# Designing a minibinder against a Bacteroidota globin domain

The site on this globin domain-containing protein from Bacteroidota mixes two kinds of chemistry. Leucine, methionine and tyrosine side chains lie on a mostly helical surface among acidic and basic residues, so a binder must cover nonpolar surface while accommodating charges of both signs. Here a 77-residue minibinder is edited, and each candidate is compared with the best design so far. All structures and outcomes are computed, and none is confirmed by experiment.

Target sequence: MTNEQIQLVKQSWGKVATIDPLVVGELFYNRLFEIAPAVKPMFRNPMPEQSRKLLSMLAYVIGKLDKLDDIIDEVSKLAVRHVQYGVKEEHYGVVAVALLWTLEQGLGDNWTPSVKDAWIACYTILSGAMIQAVNQSEKAA

Starting binder sequence: MSRIARERRKAYFKGLLEENFENFDDQKLMYKGFASMGGDSPKYQRILEKALDKLDKAKTPDELKSILIDFEKEIEQ

Here is the predicted structure of the unmutated complex.
Amino acid sequence: MTNEQIQLVKQSWGKVATIDPLVVGELFYNRLFEIAPAVKPMFRNPMPEQSRKLLSMLAYVIGKLDKLDDIIDEVSKLAVRHVQYGVKEEHYGVVAVALLWTLEQGLGDNWTPSVKDAWIACYTILSGAMIQAVNQSEKAA
Amino acid sequence: MSRIARERRKAYFKGLLEENFENFDDQKLMYKGFASMGGDSPKYQRILEKALDKLDKAKTPDELKSILIDFEKEIEQ
């Protein structure tokens, strides 16, 4: 990611964060369950709790984008722990679609091609690291 | 932060402290996430950086809770 892309993500996130977190989370999870109904049983918590956890994790990750190597290590360890909960590699793709759609709804006209490309670059780096970490942990077994 | 957003943060904070986590590293990560939603000022960022470091070094759930409680008090000042 370039420094411009990091700033685009942080700035657009700042606008989305002014929206009610429960509304943002509802947009995301409703879209996710629409495009991938099979993942719904994996989310056992009530929707308000799931929404708060999503927004908390996004806030933490985005706040640390200037130290991306540190974030990669943390999310990779998280991804390995979540294999036991049934998370599979194919799920990262549907999550990307739902997330980008949610950001588009929240940003409206501020969802420019540059902002979209910055979020794709961010998610591609993080999901790639998570997928690699899961694959390596499975081979070491 | 609006009055509604502040009220929702307080409710989430109370729920988070009461939640039983099966995995210590998941609790630590969730507390770091909650702290990261607390503001955007330079003062907040300095307080956040110190809190994140303390959370990383914590070894027990009670330490995590104490750190987060102190953090919330500090950002309100």
């Amino acid at each position: 990611m370039t420094n411009e892309q990091i700033q685009l993500v942080k700035q657009s996130w700042g606008k989305v964060a002014t929206i009610d977190p429960l509304v943002v989370g509802e947009l995301f999870y409703n879209r996710l369950f629409e495009i991938a109904p099979a993942v719904k049983p994996m989310f056992r918590n009530p929707m308000p709790e799931q929404s708060r956890k999503l927004l908390s994790m996004l806030a933490y990750v985005i706040g640390k984008l200037d130290k991306l190597d540190d974030i990669i290590d943390e999310v990779s360890k998280l991804a390995v722990r979540h294999v036991q909960y049934g998370v599979k590699e194919e799920h990262y793709g549907v999550v990307a679609v739902a997330l980008l759609w949610t950001l588009e709804q929240g940003l409206g006209d501020n969802w420019t091609p540059s902002v979209k490309d910055a979020w794709i670059a961010c998610y591609t780096i993080l999901s790639g690291a998570m997928i690699q970490a899961v694959n390596q942990s499975e081979k070491a077994a | 932060m609006s009055r509604i957003a502040r009220e929702r943060r307080k409710a989430y904070f109370k729920g988070l402290l009461e939640e039983n986590f099966e995995n210590f590293d998941d609790q630590k990560l969730m507390y770091k996430g909650f702290a990261s939603m607390g503001g955007d000022s330079p003062k907040y960022q300095r307080i956040l950086e110190k809190a994140l470091d303390k959370l990383d070094k914590a070894k027990t759930p009670d330490e995590l809770k104490s750190i987060l409680i102190d953090f919330e008090k500090e950002i309100e000042q």

## Helix 1 and the loop after helix 2

The first candidate combines F to L at position 34 with M to K at position 37. These edits in the binder are predicted to weaken binding. Originally, binder F34 on helix 2 only grazes target S56, while M37 in the following loop rests against target L55 and S56. The variant has no reliable pose. A charge beside the target's leucine may be unfavorable, but the two edits cannot be separated.

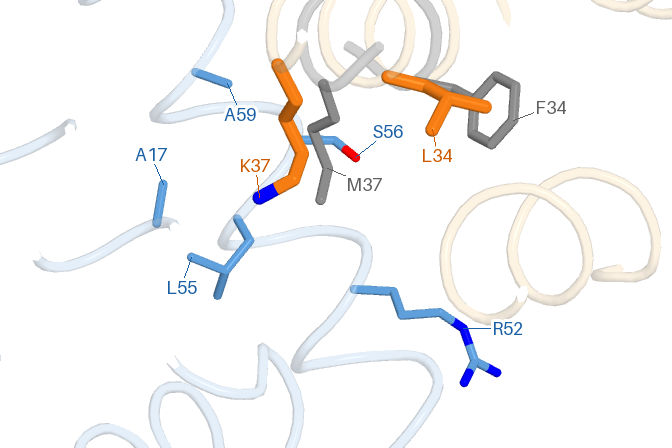
Binder edits M to K at position 37 and F to L at position 34 near target L55 and S56, with old side chains in gray, new ones in orange and target residues in blue. These views use one predicted model apiece and draw its polar contacts as dashes; the description keeps to bonds found in a majority of the models.

The next candidate carries R to N at position 8 and D to Q at position 25. According to the prediction, it binds worse than the starting design. Binder R8 on helix 1 lies against target D20 and forms a salt bridge with it, whereas the shorter, neutral asparagine offers only a hydrogen bond. Position 25 stays at the fringe of target R81 with either residue, which makes position 8 the likelier cause.

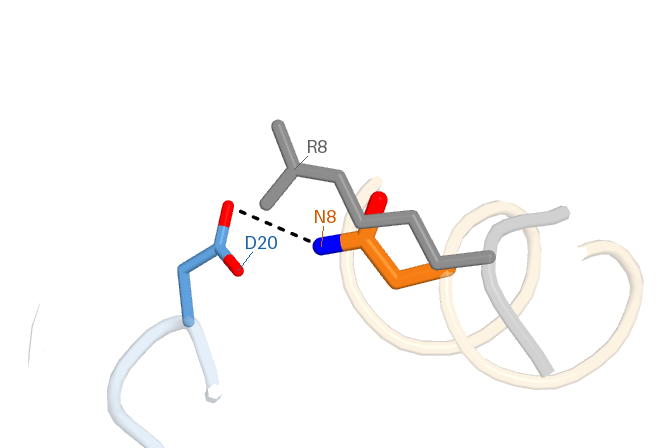
R to N at binder position 8, shown with target D20.

For M to Q at position 37 alone, the expected effect on affinity is detrimental. Glutamine keeps methionine's contacts with target L55 and S56 and adds a hydrogen bond to S56, so lost contacts do not explain the result. Possibly the new bond fails to repay the cost of removing water from an amide next to leucine.

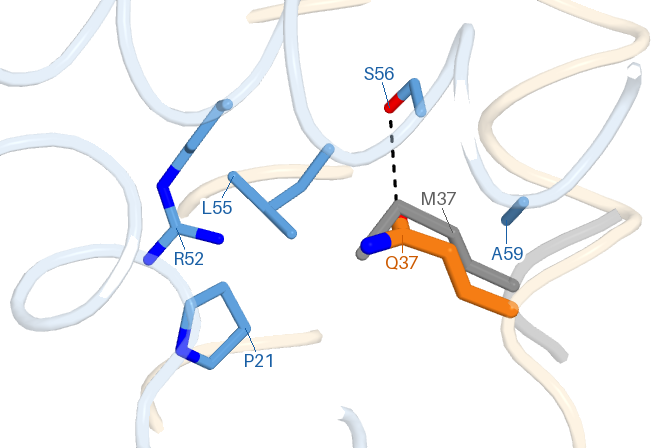
M to Q at binder position 37, shown with target L55, S56 and A59.

## Helices 1 and 2 along the target's surface

Pairing N to L at position 23 with L to P at position 29 points to a large predicted loss of affinity. Binder N23, in a loop, has only marginal contact with target R81, but L29 on helix 2 sits against a nonpolar patch formed by target M57, Y60 and L78. No dependable pose emerges for the variant. Proline offers less nonpolar surface and disrupts helices, making it the more plausible culprit, though it is not tested alone.

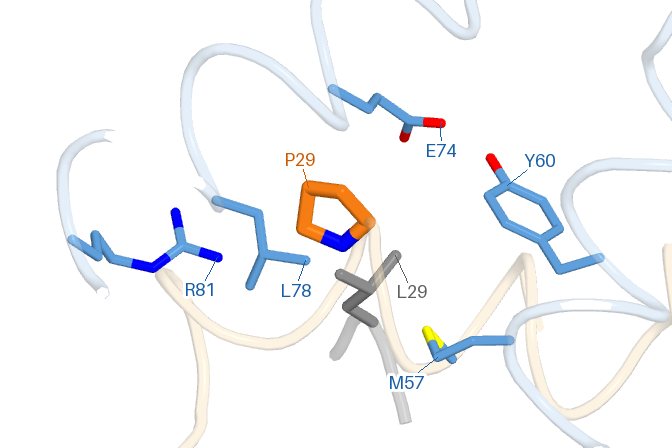
L to P at binder position 29 near target M57, Y60 and L78, with the variant laid onto the earlier design's pose.

Changing R to I at position 8 is predicted to weaken binding. Isoleucine can provide neither a salt bridge nor a side-chain hydrogen bond to target D20, and the variant's placement is uncertain. Together with the asparagine candidate, this suggests a preference for a long, basic side chain here.

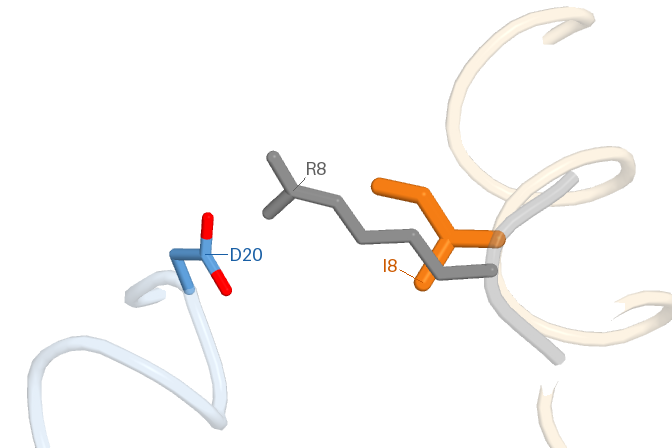
R to I at binder position 8, shown with target D20.

With L to V at position 29, the prediction is for much worse binding than the best design so far. Leucine's fit against target M57, Y60 and L78 gives way to an unresolved pose. Valine is also nonpolar, but it is shorter and less favorable in helices, so it may fail to reach the patch or may destabilize helix 2.

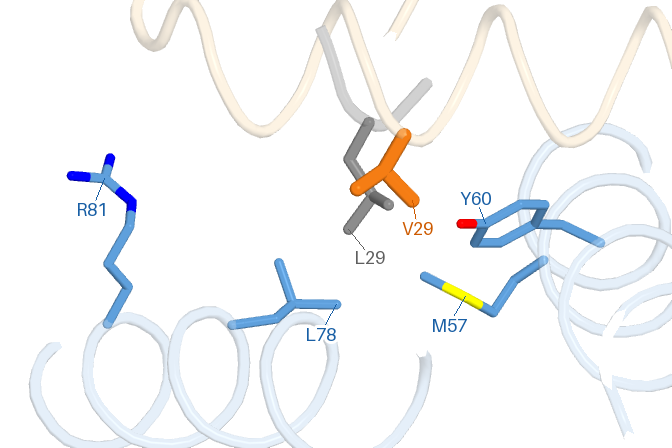
L to V at binder position 29, shown with target M57, Y60 and L78.

For Y to L at position 12 with S to A at position 36, the expected effect on affinity is strongly detrimental. In the starting design, binder Y12 on helix 1 leans on target R52, and S36 on helix 2 meets target A59 and Y60. The variant cannot be placed reliably. Losing a ring beside arginine could matter, but both edits also remove a hydroxyl, and either could be responsible.

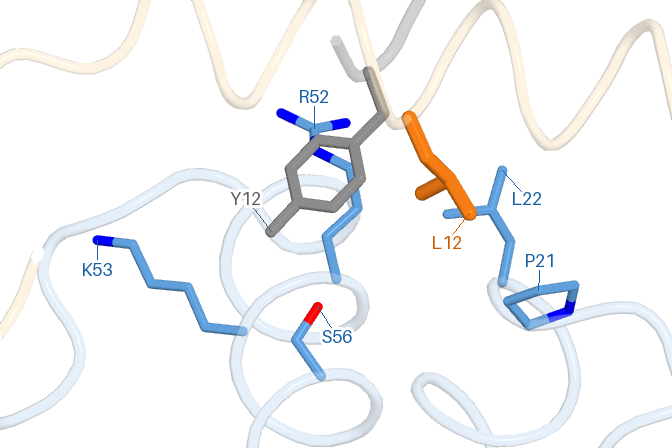
Y to L at binder position 12, shown with target R52, K53 and S56.

Combining Y to R at position 12 with L to F at position 29 signals a large predicted affinity loss. Again there is no trustworthy pose. Arginine would bring a positive charge next to target R52, while phenylalanine would add bulk against target M57, Y60 and L78. This candidate cannot distinguish repulsion from crowding, and the starting design remains the best so far.

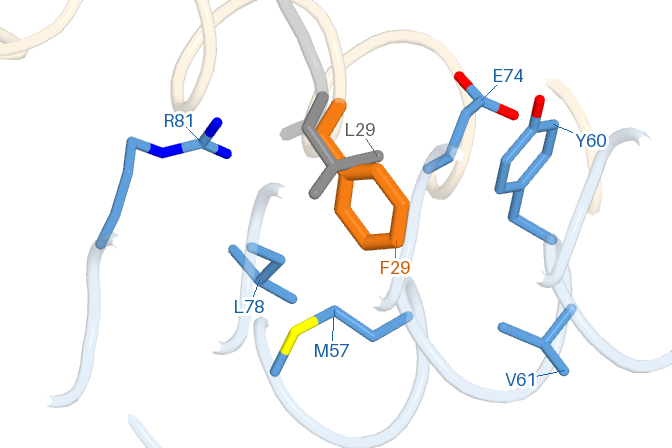
L to F at binder position 29, shown with target M57, Y60, E74 and L78.

## The loop between helices 1 and 2 and its neighbors

Changing E to D at position 19 is predicted to strengthen binding greatly. In this binder loop, glutamate forms a salt bridge with target K53. Aspartate, one methylene shorter, pairs with target R52 instead and also touches target E49, whose like charge is close in both designs.

The effects extend beyond the loop. Binder Y12 gains contact with target L55 and hydrogen bonds to the backbone of target R52 and S56. Meanwhile, binder S36 and L52 lose contact with target Y60, and binder M37 with target S56. The shorter acid appears to reseat the binder in a way that engages Y12 more fully. This edit is carried forward.

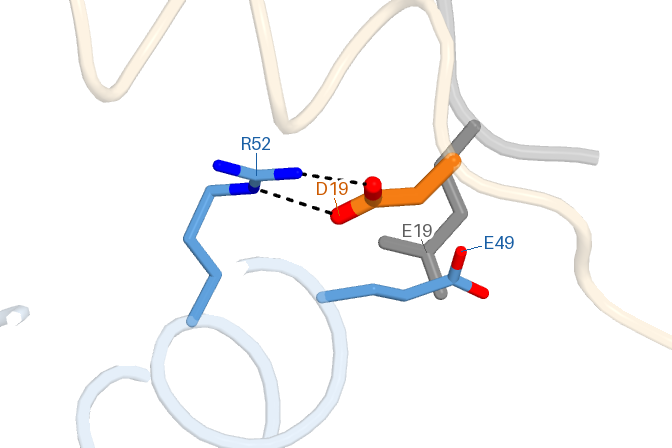
E to D at binder position 19 near target E49 and R52, with the old binder laid onto the new pose.

The next candidate adds N to D at position 20 and M to Y at position 30. According to the prediction, it binds better than the best design so far. Binder position 20 keeps its backbone hydrogen bonds with target E49 and K53. On helix 2, tyrosine retains methionine's contacts with target K53 and M57 but not with S56. The contacts do not account for the gain, although an added negative charge and an aromatic ring might each suit the nearby lysine. Both edits are kept.

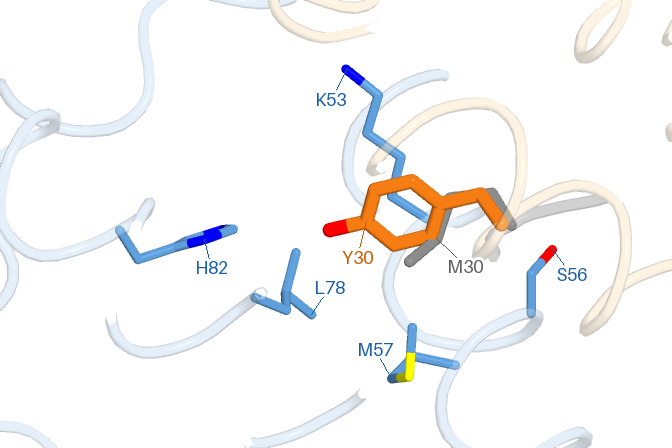
M to Y at binder position 30, shown with target K53, S56 and M57.

For R to Y at position 8, the expected effect on affinity is unfavorable. Tyrosine still lies against target D20 and also reaches P21, but the salt bridge is gone. The extra contact apparently does not replace arginine's charge and flexible hydrogen bonding.

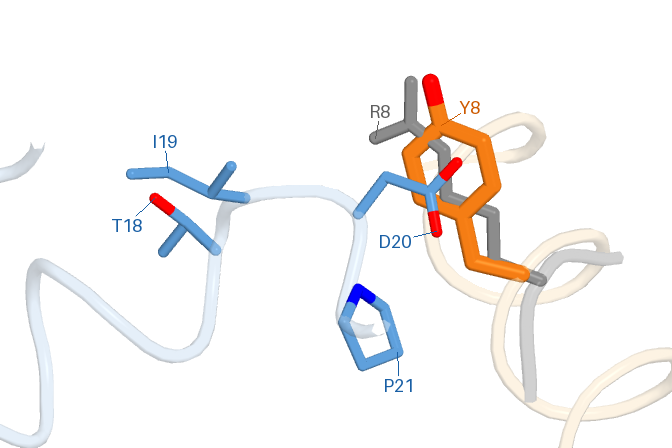
R to Y at binder position 8, shown with target T18, D20 and P21.

Pairing D to G at position 19 with G to K at position 33 indicates a large predicted drop in affinity. The variant has no settled pose. Glycine at 19 removes the carboxylate that pairs with target R52 and may loosen the loop. Binder G33 on helix 2 skims target S56, A59 and Y60, where lysine may not fit. Either edit could explain the loss.

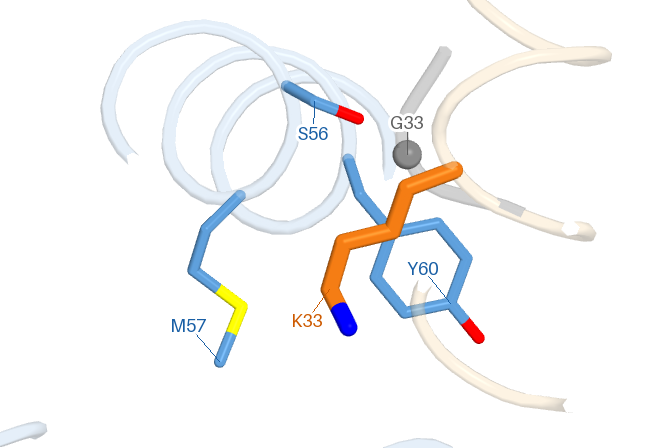
G to K at binder position 33, shown with target S56, M57 and Y60.

Changing Y to M at position 12 is predicted to weaken binding. Tyrosine contacts target P21, R52 and L55, and hydrogen bonds to S56 and to the backbone of R52 and S56. Methionine keeps only the contacts with P21 and R52. Elsewhere, binder R8 exchanges its salt bridge with target D20 for a hydrogen bond to the T18 backbone, and binder D26 loses some close contact with target R81. Position 12 seems to need tyrosine's combination of ring and hydroxyl.

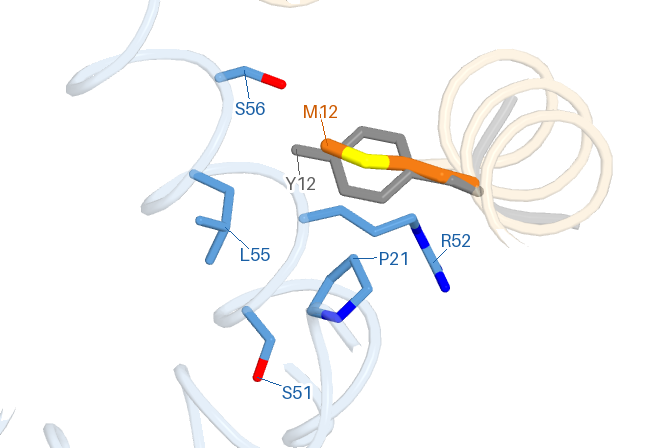
Y to M at binder position 12, shown with target P21, R52, L55 and S56.

With D to P at position 19 and L to V at position 52, the prediction is for far worse binding than the best design so far. No reliable pose is obtained. Proline cannot form the salt bridge to target R52, and it constrains the loop. Binder L52 on helix 3 only brushes target K64, so position 19 is the stronger suspect, although valine could disturb the binder's fold.

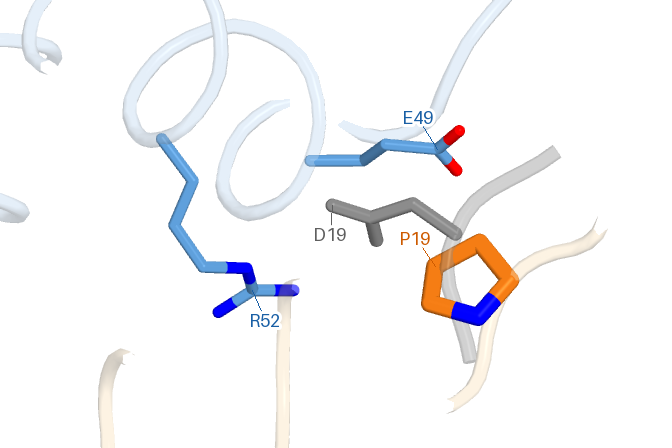
D to P at binder position 19, shown with target E49 and R52.

For G to A at position 15 with D to L at position 19, the expected effect on affinity is strongly detrimental. Position 15 on helix 1 remains at the edge of target R52. Leucine at 19 keeps contact with target E49 and removes the like-charge pairing, but gives up the salt bridge to R52.

Binder Y12 also loses target P21, L55 and its hydrogen bond to the S56 backbone. New contacts from binder Y12, S36 and M37 to target S56, Y60 and P21, respectively, do not compensate. This fits the idea that D19 helps position Y12, though alanine may contribute to the loss.

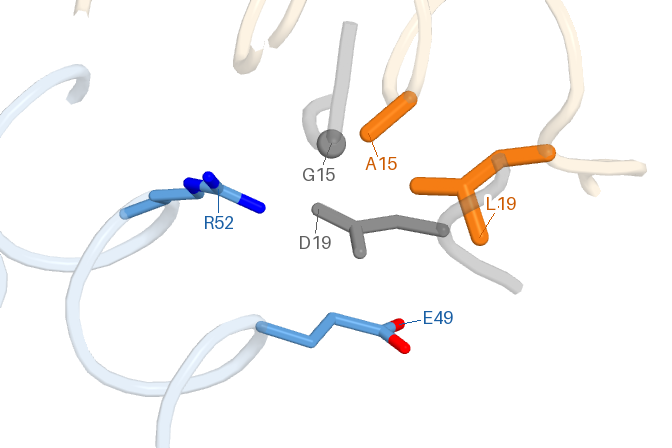
D to L at binder position 19 and G to A at position 15, shown with target E49 and R52.

## Helix 2 and the flanking contacts

Combining A to E at position 5 with L to F at position 29 points to a predicted affinity gain. On helix 1, A5 has no consistent target contact, and glutamate only grazes target T18. Phenylalanine keeps leucine's contacts with target M57, Y60, E74 and L78 and extends to V75. Binder R8 trades its salt bridge with target D20 for a hydrogen bond to the T18 backbone, so that salt bridge appears dispensable here.

Fuller coverage of the nonpolar patch is a plausible explanation, though neither edit is isolated. The earlier loss with F29 may therefore reflect the accompanying arginine at position 12, or the binder's different seating before D19. Both edits are carried forward.

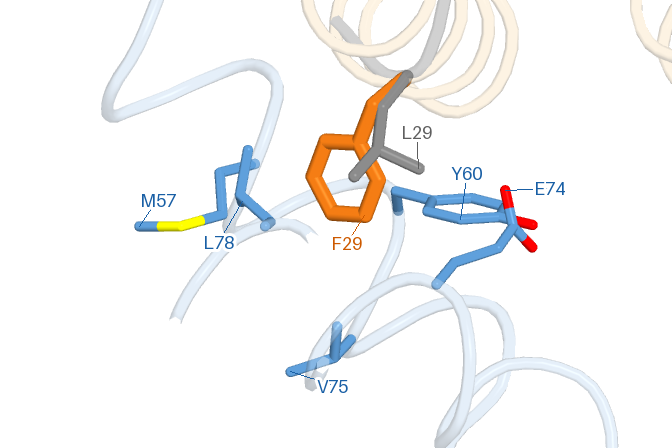
L to F at binder position 29, shown with target M57, Y60, E74, V75 and L78.

Changing F to M at position 29 and M to I at position 37 is predicted to weaken binding. Methionine at 29 no longer reaches target V75, and isoleucine at 37 keeps target A59 but loses L55. Binder D26 also loses its hydrogen bond to target Y85. Binder E22 gains one to Y85 and N23 meets target R81, but these seem insufficient to offset the reduced nonpolar contact at both edited positions.

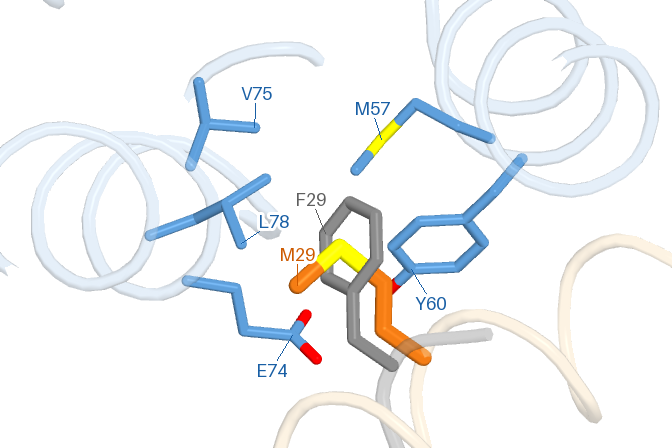
F to M at binder position 29, shown with target M57, Y60, E74, V75 and L78.

With F to A at position 34 and M to T at position 37, the prediction is for worse binding than the best design so far. Position 34 stays marginal to target S56, while the short threonine loses target L55 and scarcely reaches A59. Binder L16 gains contact with target R52, but Y12 loses its hydrogen bond to that residue's backbone. Reduced reach at 37 may explain the result, though removing F34 could also affect the binder's fold.

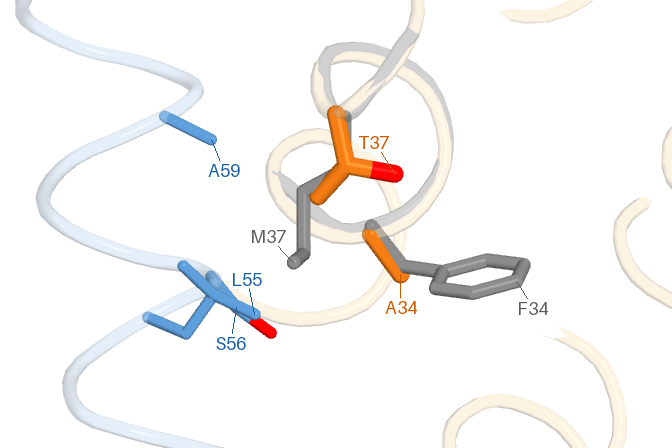
M to T at binder position 37 and F to A at position 34, shown with target L55, S56 and A59.

## The interface as a whole

The best design overall carries A to E at position 5, E to D at 19, N to D at 20, L to F at 29 and M to Y at 30. It is predicted to bind far better than the starting design, with a confidently modelled interface.

Final binder sequence: MSRIERERRKAYFKGLLEDDFENFDDQKFYYKGFASMGGDSPKYQRILEKALDKLDKAKTPDELKSILIDFEKEIEQ

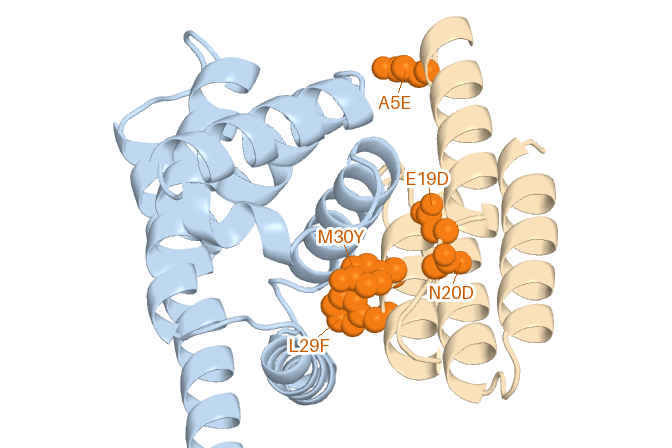
The whole final complex, with the target in pale blue, the binder in pale orange and side chains that differ from the start as orange spheres.

The predictions favor a short acid at binder position 19, paired with target R52, and tyrosine at 12, combining nonpolar contact with hydrogen bonds around target R52 to S56. Position 29 suits a large hydrophobic side chain against target M57, Y60, V75 and L78, with phenylalanine in the best design. Long side chains are preferred at the flanks: arginine at 8 beside target T18 and D20, and methionine at 37 against target L55 and A59.

Binder D20 and Y30, favored as a pair, meet target K53. Binder D26 engages target R81 and Y85, and K32 engages target Y60 and E74, although neither position is varied here.

The predictions argue against valine at 29, against methionine at 12, and against replacing R8 or M37 with any of the residues tried. Paired edits also suggest avoiding proline at 29, uncharged residues at 19 and bulk at 33.